# Designing a nanobody against a cupin domain

A protein surface that mixes leucines and prolines with glutamates and lysines poses an awkward chemical problem. Covering the nonpolar groups is favorable, but covering a charge or a backbone carbonyl strips away its water, and a binder must make up that loss with a well-placed partner. Our site, a patch of strands and loops on a cupin domain-containing protein from the TACK group of archaea, is such a surface. Every structure and outcome here is a model's prediction, plausible but untested by experiment.

Target sequence: MPVINAKEITGYLVPKPAERELKVVLAPQLGNYDKATILLSLIPPGSSTGLHQHGSDEIMYVVSGEGEAIEIVEGKQTVTKIKPGYVIRTTPGIQHEIKNTGSTTLELFCVFIPPLPTAGAVAEAINKAKEYYSTKRQ

Starting nanobody sequence: DVQLQESGGGLVQAGGSLRLSCAASGSVPSDMLMGWWRQAPGKEREFVARILSDGSTDLADSVKGRFTISIDSAENTLALQMNRLKPEDTAVYYCFAFRSNLYWGQGTQVTVSS

This is the structural model for those sequences.
């Protein structure tokens, strides 16, 4: 039974405008899980995920910190304050953003179903995770 | 761990300039997000500016055009150039660094007299 400390995984520091660190824990591209992408998103104070959308269903659990979950549906914005213990679910195609409104790291445990494609920041984060796992196998 | 030490604060008249510095030491990662927050008396801490190791920057609207953030990678030193200072810029300025963990300095006082 593999037990993974997600915090030890080498993450990718996403550049502006949505500076955050992404640590890919489980993904088909890592060869360790083929049903989802699972990652830790670490958002420093004053930053966010940026407003975006994707083709996967996403579930996020707030591990620590505080912030706002923003969703835009047919031009209408909904803003919900979030804190530890909160779960956020976004459906494919819906524009959303998670903002860190606190002074500590906003830490999110994120599940994407189906797995995210190898593109953009996710591709870089997968490469960083591969580097970590290659050294750990020694 | 990373340790952060601010310097360069002080008293300056409105319209004047100050340059803050933040030296990073310890187990400093090759890439970090670094920046500045400030806290005025009786107010919540607010974002001022940040810079990623690739040189891209972001500044709060209240300081755009007046403040410039830069990093000297050879010295592991973050700088905040503050021009055309206003009394409302009076605050304790905190350096921060982020890479997996979040690190804060102890702060440096900036006081802008009218």

Residues are numbered sequentially along each chain, without an antibody numbering scheme. The binder starts with L33 in CDR1 against target E19 and P44, and framework W37 against target P45. Its CDR2 lies along target P15, K16 and E19, while its CDR3 reaches target L13, E21 and their neighbors. Each design changes the running best, initially this starting nanobody, and is compared with it.

## Design 1: D54S, S56D and R99G

This variant is predicted to engage the target far less strongly than the running best, and the model cannot place it reliably. In CDR2, D54 only grazes target P15, and S56 rests against target K16. In CDR3, R99 forms a salt bridge with target E21, hydrogen bonds to the backbone of target G11 and lies against target L13. Glycine can supply none of these side-chain interactions, which makes R99G a suspect, although three simultaneous changes prevent a verdict.

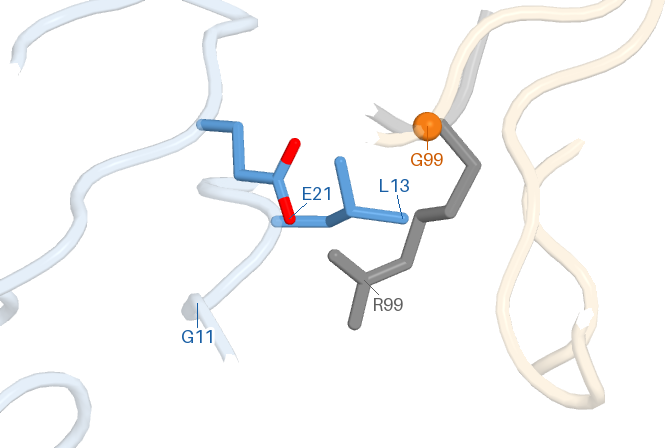
R99G near target G11, L13 and E21, with the old side chain in gray, the new one in orange and target residues in blue. In every panel, a dashed line is a polar contact in that particular model; the text counts only contacts that most of the models share.

## Design 2: R99T

With the running best as the baseline, R99T sharply lowers predicted affinity, and no dependable pose emerges. Here position 99 changes alone. Threonine can hydrogen bond, but it is short and neutral. We infer that reaching the backbone of target G11 and pairing with target E21 takes length, positive charge or both.

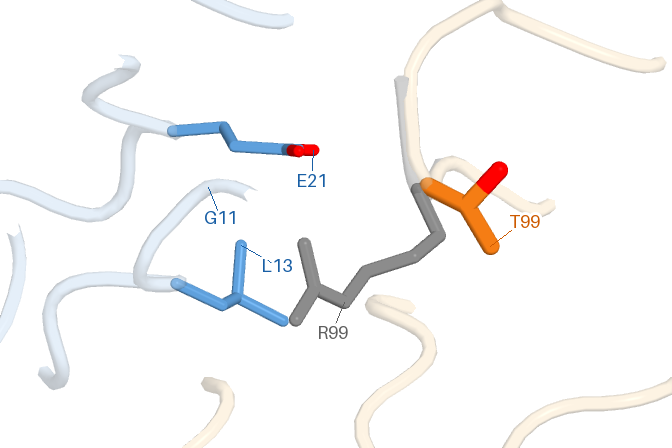
R99T overlaid on the earlier pose, with target G11, L13 and E21.

## Design 3: F98G

With F98G in place, predicted binding falls steeply, and the binder's placement becomes uncertain. The CDR3 residue F98 sits among target L13, E21, L42 and P44, covering much of the site's nonpolar surface. Glycine removes the ring and loosens the backbone, so it probably leaves a gap in the middle of the interface.

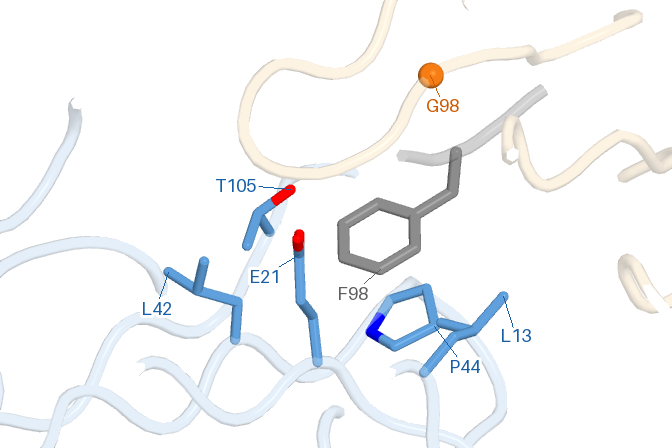
F98G with target L13, E21, L42, P44 and T105.

## Design 4: M32I, D58N and R99K

The model classes this mutant as affinity-enhancing, and it becomes the running best, with all three changes carried forward. K99 keeps arginine's salt bridge, backbone hydrogen bond and contact with target L13, and also packs against target E21. Lysine evidently has enough reach for this position.

In CDR1, I32 brushes target L13 much as methionine does. In CDR2, residue 58 shifts from a faint contact with target K16 to faint ones with target P17 and E19, while binder R50 gains a hydrogen bond to the P17 backbone. Removing a negative charge near E19 may help, but we cannot credit any one change.

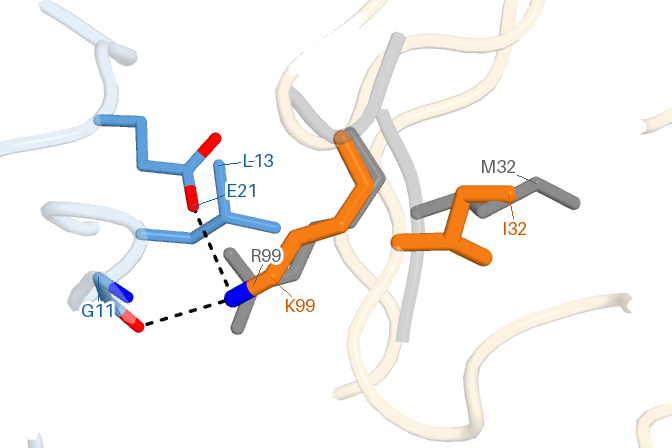
R99K and M32I with target G11, L13 and E21.

## Design 5: D31S, L33W and T57I

Set against the running best, this variant is expected to bind far more weakly, and it has no trustworthy pose. In CDR1, D31 lightly touches target G11 and L13, and L33 fits against target E19 and P44. In CDR2, T57 hydrogen bonds through its backbone to target K16. Tryptophan may be too bulky for the leucine's place, though either of the other changes could contribute.

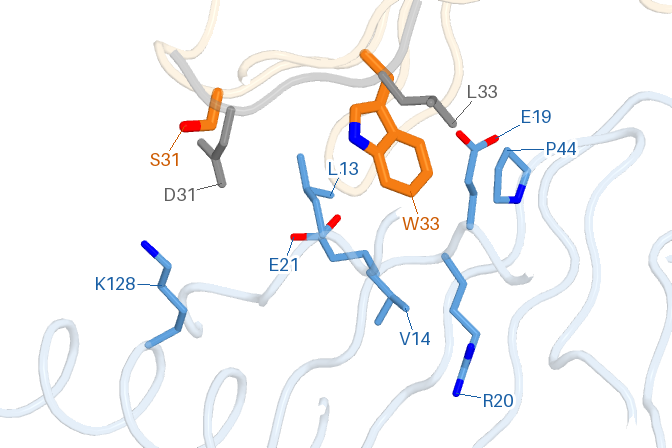
L33W and D31S amid target residues including L13, E19, E21 and P44.

## Design 6: S56R

The S56R variant is predicted to engage the target less strongly than the running best. Serine contacts target K16, and arginine extends that contact to target P15, but binder R50 loses its hydrogen bond to the backbone of target P17. The added surface may be outweighed by that loss, or by placing a positive charge beside a lysine.

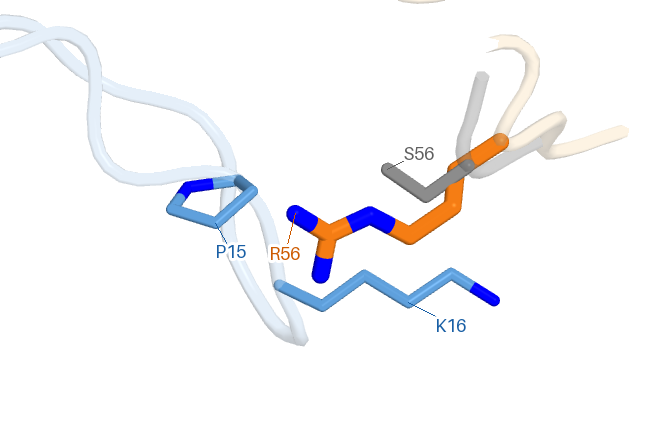
S56R beside target P15 and K16.

## Design 7: T57S

Relative to the running best, T57S raises predicted affinity, and it is carried forward. Serine retains the backbone hydrogen bond to target K16, and binder L52 now also packs against target E19. Since residue 57 meets the target through its main chain, the effect is probably indirect: losing a methyl group may let CDR2 settle differently.

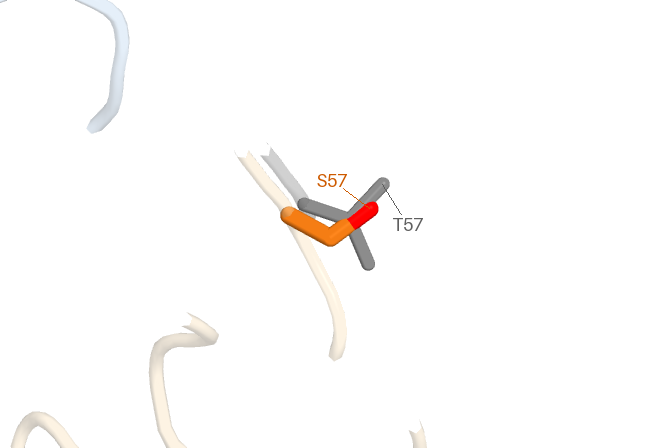
T57S, with no target residue close enough to be drawn.

## Design 8: F98I

With F98I in place, computed binding drops greatly, and the model finds no convincing complex. In the running best, F98 touches target T105 as well as L13, E21, L42 and P44. Isoleucine is hydrophobic, but smaller and branched close to the backbone. It probably cannot span the surface that a flat ring covers.

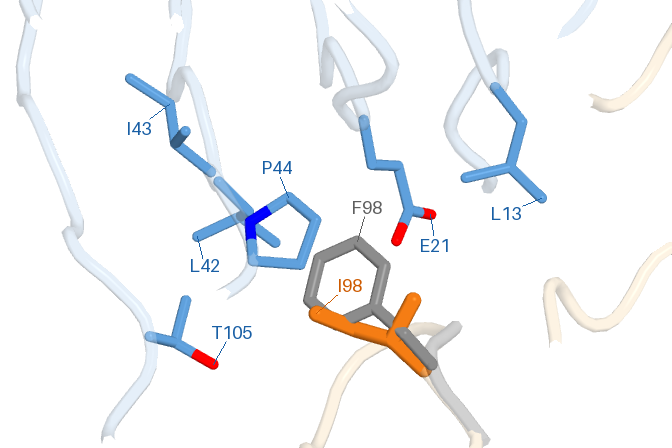
F98I overlaid on the earlier pose, with target residues including L13, L42, P44 and T105.

## Design 9: D54S

D54S is predicted to be affinity-enhancing and joins the running best. Neither aspartate nor serine makes a lasting contact with the target from this CDR2 position. Elsewhere, binder N58 gains a hydrogen bond to target E19, while binder L52 loses contact with E19, S56 eases away from target K16, and S100 loses its side-chain hydrogen bond to target E21.

This mixed exchange does not clearly explain the gain. Notice that D54S is also part of Design 1, a reminder that a group's outcome need not describe each member.

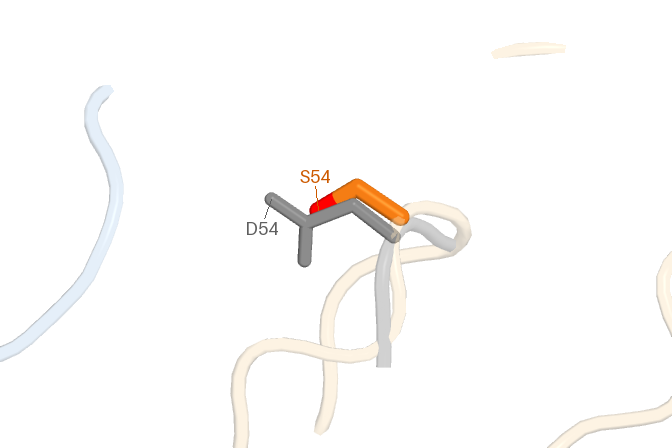
D54S, with no target residue near enough to appear.

## Design 10: S56A

Compared with the running best, the S56A variant is expected to bind more weakly. Serine now only skims target P15 and K16, and alanine skims K16 alone. Binder L52 regains target E19 and S100 regains its bond to target E21, but N58 loses its hydrogen bond to E19 and F98 loses contact with target T105. The serine hydroxyl may help shape CDR2, since it does little directly at the interface.

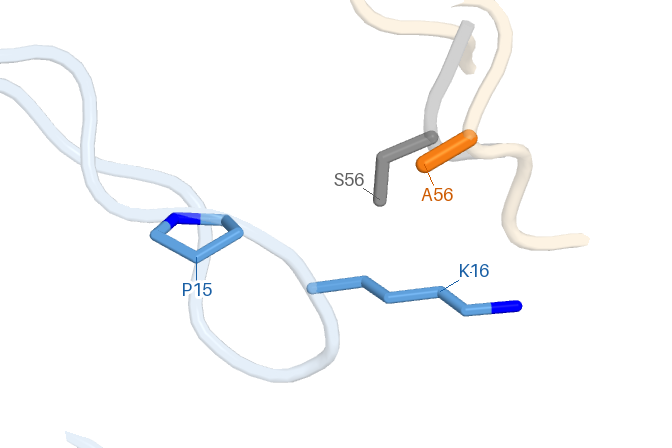
S56A beside target P15 and K16.

## Design 11: L33F, S56A and L102I

This variant is predicted to engage the target much less strongly than the running best. F33 adds target L13 to leucine's contact with target E19, A56 has no stable contact, and I102 in CDR3 lies against target P45 and T104 just as leucine does. Binder S100 gains hydrogen bonds to target E21 and T105.

The apparent cost falls on binder R50, which loses its hydrogen bonds to the backbone of target P17 and G46 and its packing against target S47. These may matter more than the new contacts.

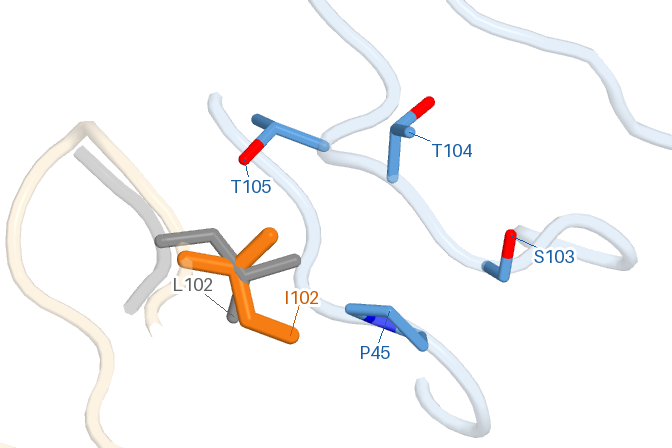
L102I with target P45, S103, T104 and T105.

## Design 12: N58P

Taking the running best as the baseline, N58P greatly lowers predicted affinity. Proline touches target E19 but cannot replace asparagine's hydrogen bond to it. Binder S57 also loses its backbone bond to target K16, and W37 loses contact with target G46, although S100 recovers its bond to target E21. Proline's restricted backbone probably distorts this stretch of CDR2.

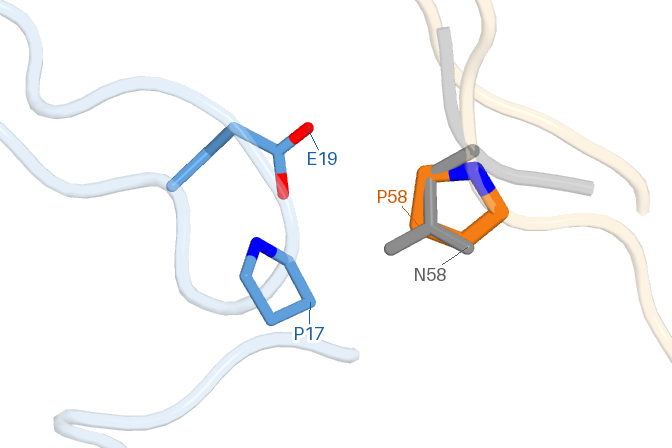
N58P near target P17 and E19.

## Design 13: L52K, S57K and L102F

With these changes in place, predicted binding falls sharply, leaving no reliable pose. In the running best, L52 covers target L13 and P15, S57 bonds to target K16, and L102 covers target P45 and T104. The changes put one charge on a nonpolar patch, another near a target lysine, and a larger ring against a rigid proline. Any of these could be costly.

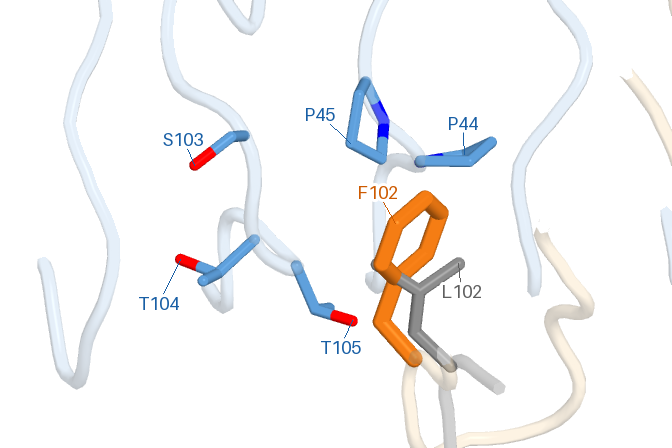
L102F with target P44, P45, S103, T104 and T105.

## Design 14: F98V

The model classes F98V as strongly affinity-reducing and cannot settle on a bound position. Valine is smaller still than isoleucine, and presumably cannot stretch from target L13 across to L42, P44 and T105 as phenylalanine does.

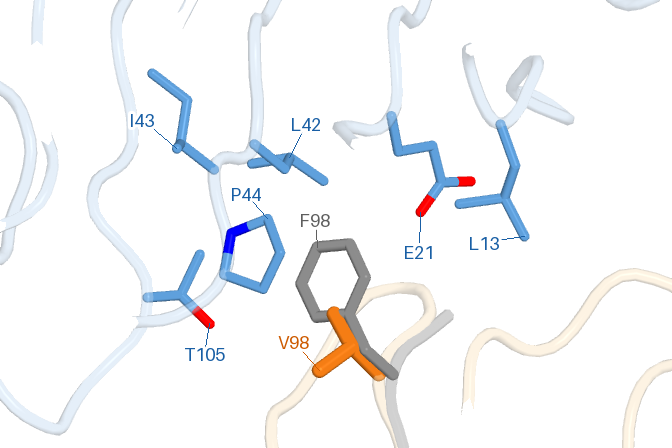
F98V overlaid on the earlier pose, with target residues including L13, E21, L42 and P44.

## Design 15: S56G, F98V and L102T

Against the running best, this variant is expected to bind far more weakly, and its placement is unresolved. F98V alone already has that effect, so we learn little about the other changes. Neither removing the serine near target K16 nor putting a smaller, polar residue by target P45 and T104 compensates for the missing ring.

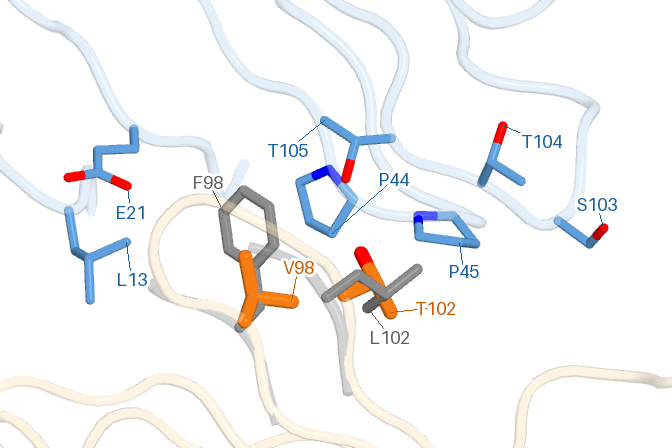
F98V and L102T overlaid on the earlier pose, with target residues including L13, P44, P45 and T104.

## Design 16: R50V, N58I and S100N

This variant is predicted to engage the target far less strongly than the running best, with no credible pose. Binder R50 forms a salt bridge with target E19 and bonds to the backbone of target P17 and G46, while N58 also bonds to E19. Valine and isoleucine would leave that carboxylate without either polar partner.

Binder S100 bonds to target K23 and, through its backbone, to target E21, an arrangement that the larger asparagine may disturb. The individual effects cannot be separated.

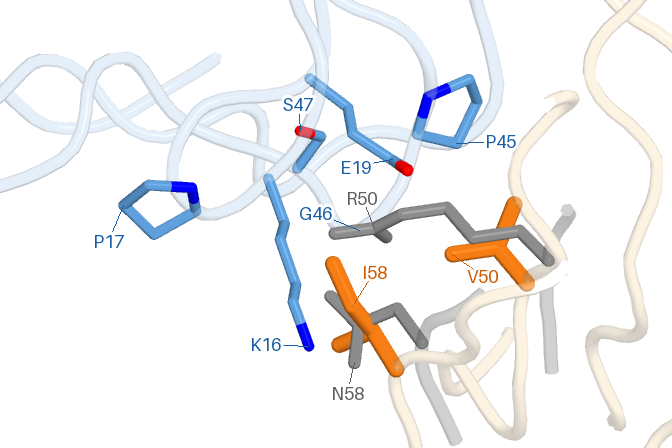
R50V and N58I with target residues including P17, E19, G46 and S47.

## Design 17: L33F

Relative to the running best, L33F lowers predicted affinity. Leucine contacts target E19, whereas phenylalanine also reaches target L13 and R20. Yet binder R50 again lets go of target P17, G46 and S47, so L33F alone reproduces that feature of Design 11. A ring here seems to displace R50 or the target loops it holds, which would also fit the result with tryptophan in Design 5.

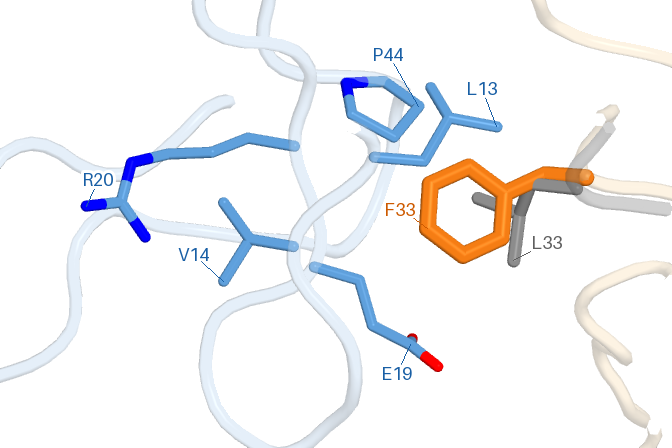
L33F with target L13, V14, E19, R20 and P44.

## Design 18: F98L

With F98L in place, computed binding falls a long way, and the pose is again uncertain. Leucine is hydrophobic and lacks the branching next to the backbone found in isoleucine and valine, yet it fares similarly. The likeliest common explanation is that the surface formed by target L13, E21, L42, P44 and T105 needs the ring's size and flat shape.

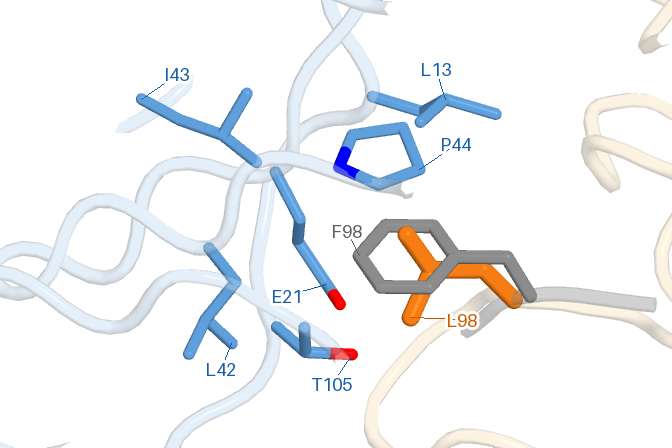
F98L overlaid on the earlier pose, with target residues including L13, L42, P44 and T105.

## What this target wants from a binder

The overall best is Design 9, carrying M32I, D54S, T57S, D58N and R99K. It is predicted to bind far better than the starting nanobody, and the model is confident of its interface.

Final nanobody sequence: DVQLQESGGGLVQAGGSLRLSCAASGSVPSDILMGWWRQAPGKEREFVARILSSGSSNLADSVKGRFTISIDSAENTLALQMNRLKPEDTAVYYCFAFKSNLYWGQGTQVTVSS

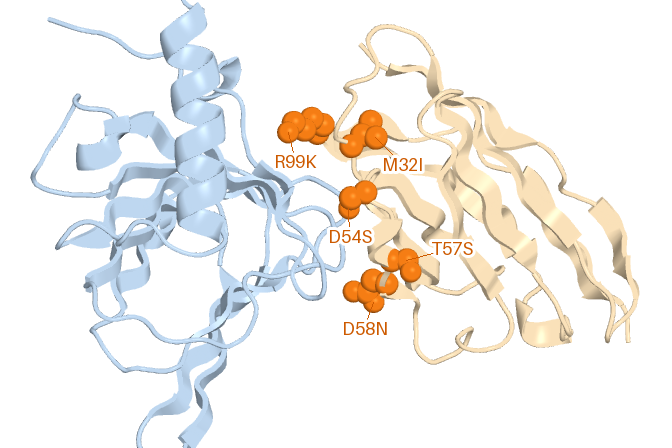
The whole final complex, with the target in pale blue, the binder in pale orange and side chains that differ from the start as orange spheres.

The predictions favor phenylalanine at binder position 98, spread across target L13, L42 and P44. Binder L52 on target L13 and P15, W37 on target P45 and G46, and L102 on target P45 and T104 extend this nonpolar cover, though none is tested alone.

They also favor a long, positive side chain for each of the site's glutamates. Lysine or arginine at binder position 99 pairs with target E21 and reaches the G11 backbone, beside S100, which bonds to target E21 and K23. Binder R50 pairs with target E19 and holds the backbone of target P17 and G46, with N58 giving E19 another partner. Along the rest of CDR2, the model prefers serines at 54, 56 and 57, the last bonding through its backbone to target K16.

The changes to avoid, according to these predictions, are smaller side chains at binder position 98, short neutral ones at 99, proline at 58, arginine or alanine at 56, and an aromatic ring in place of L33. Extra contact appears to be a poor trade when it costs R50 its hydrogen bonds to the target's backbone.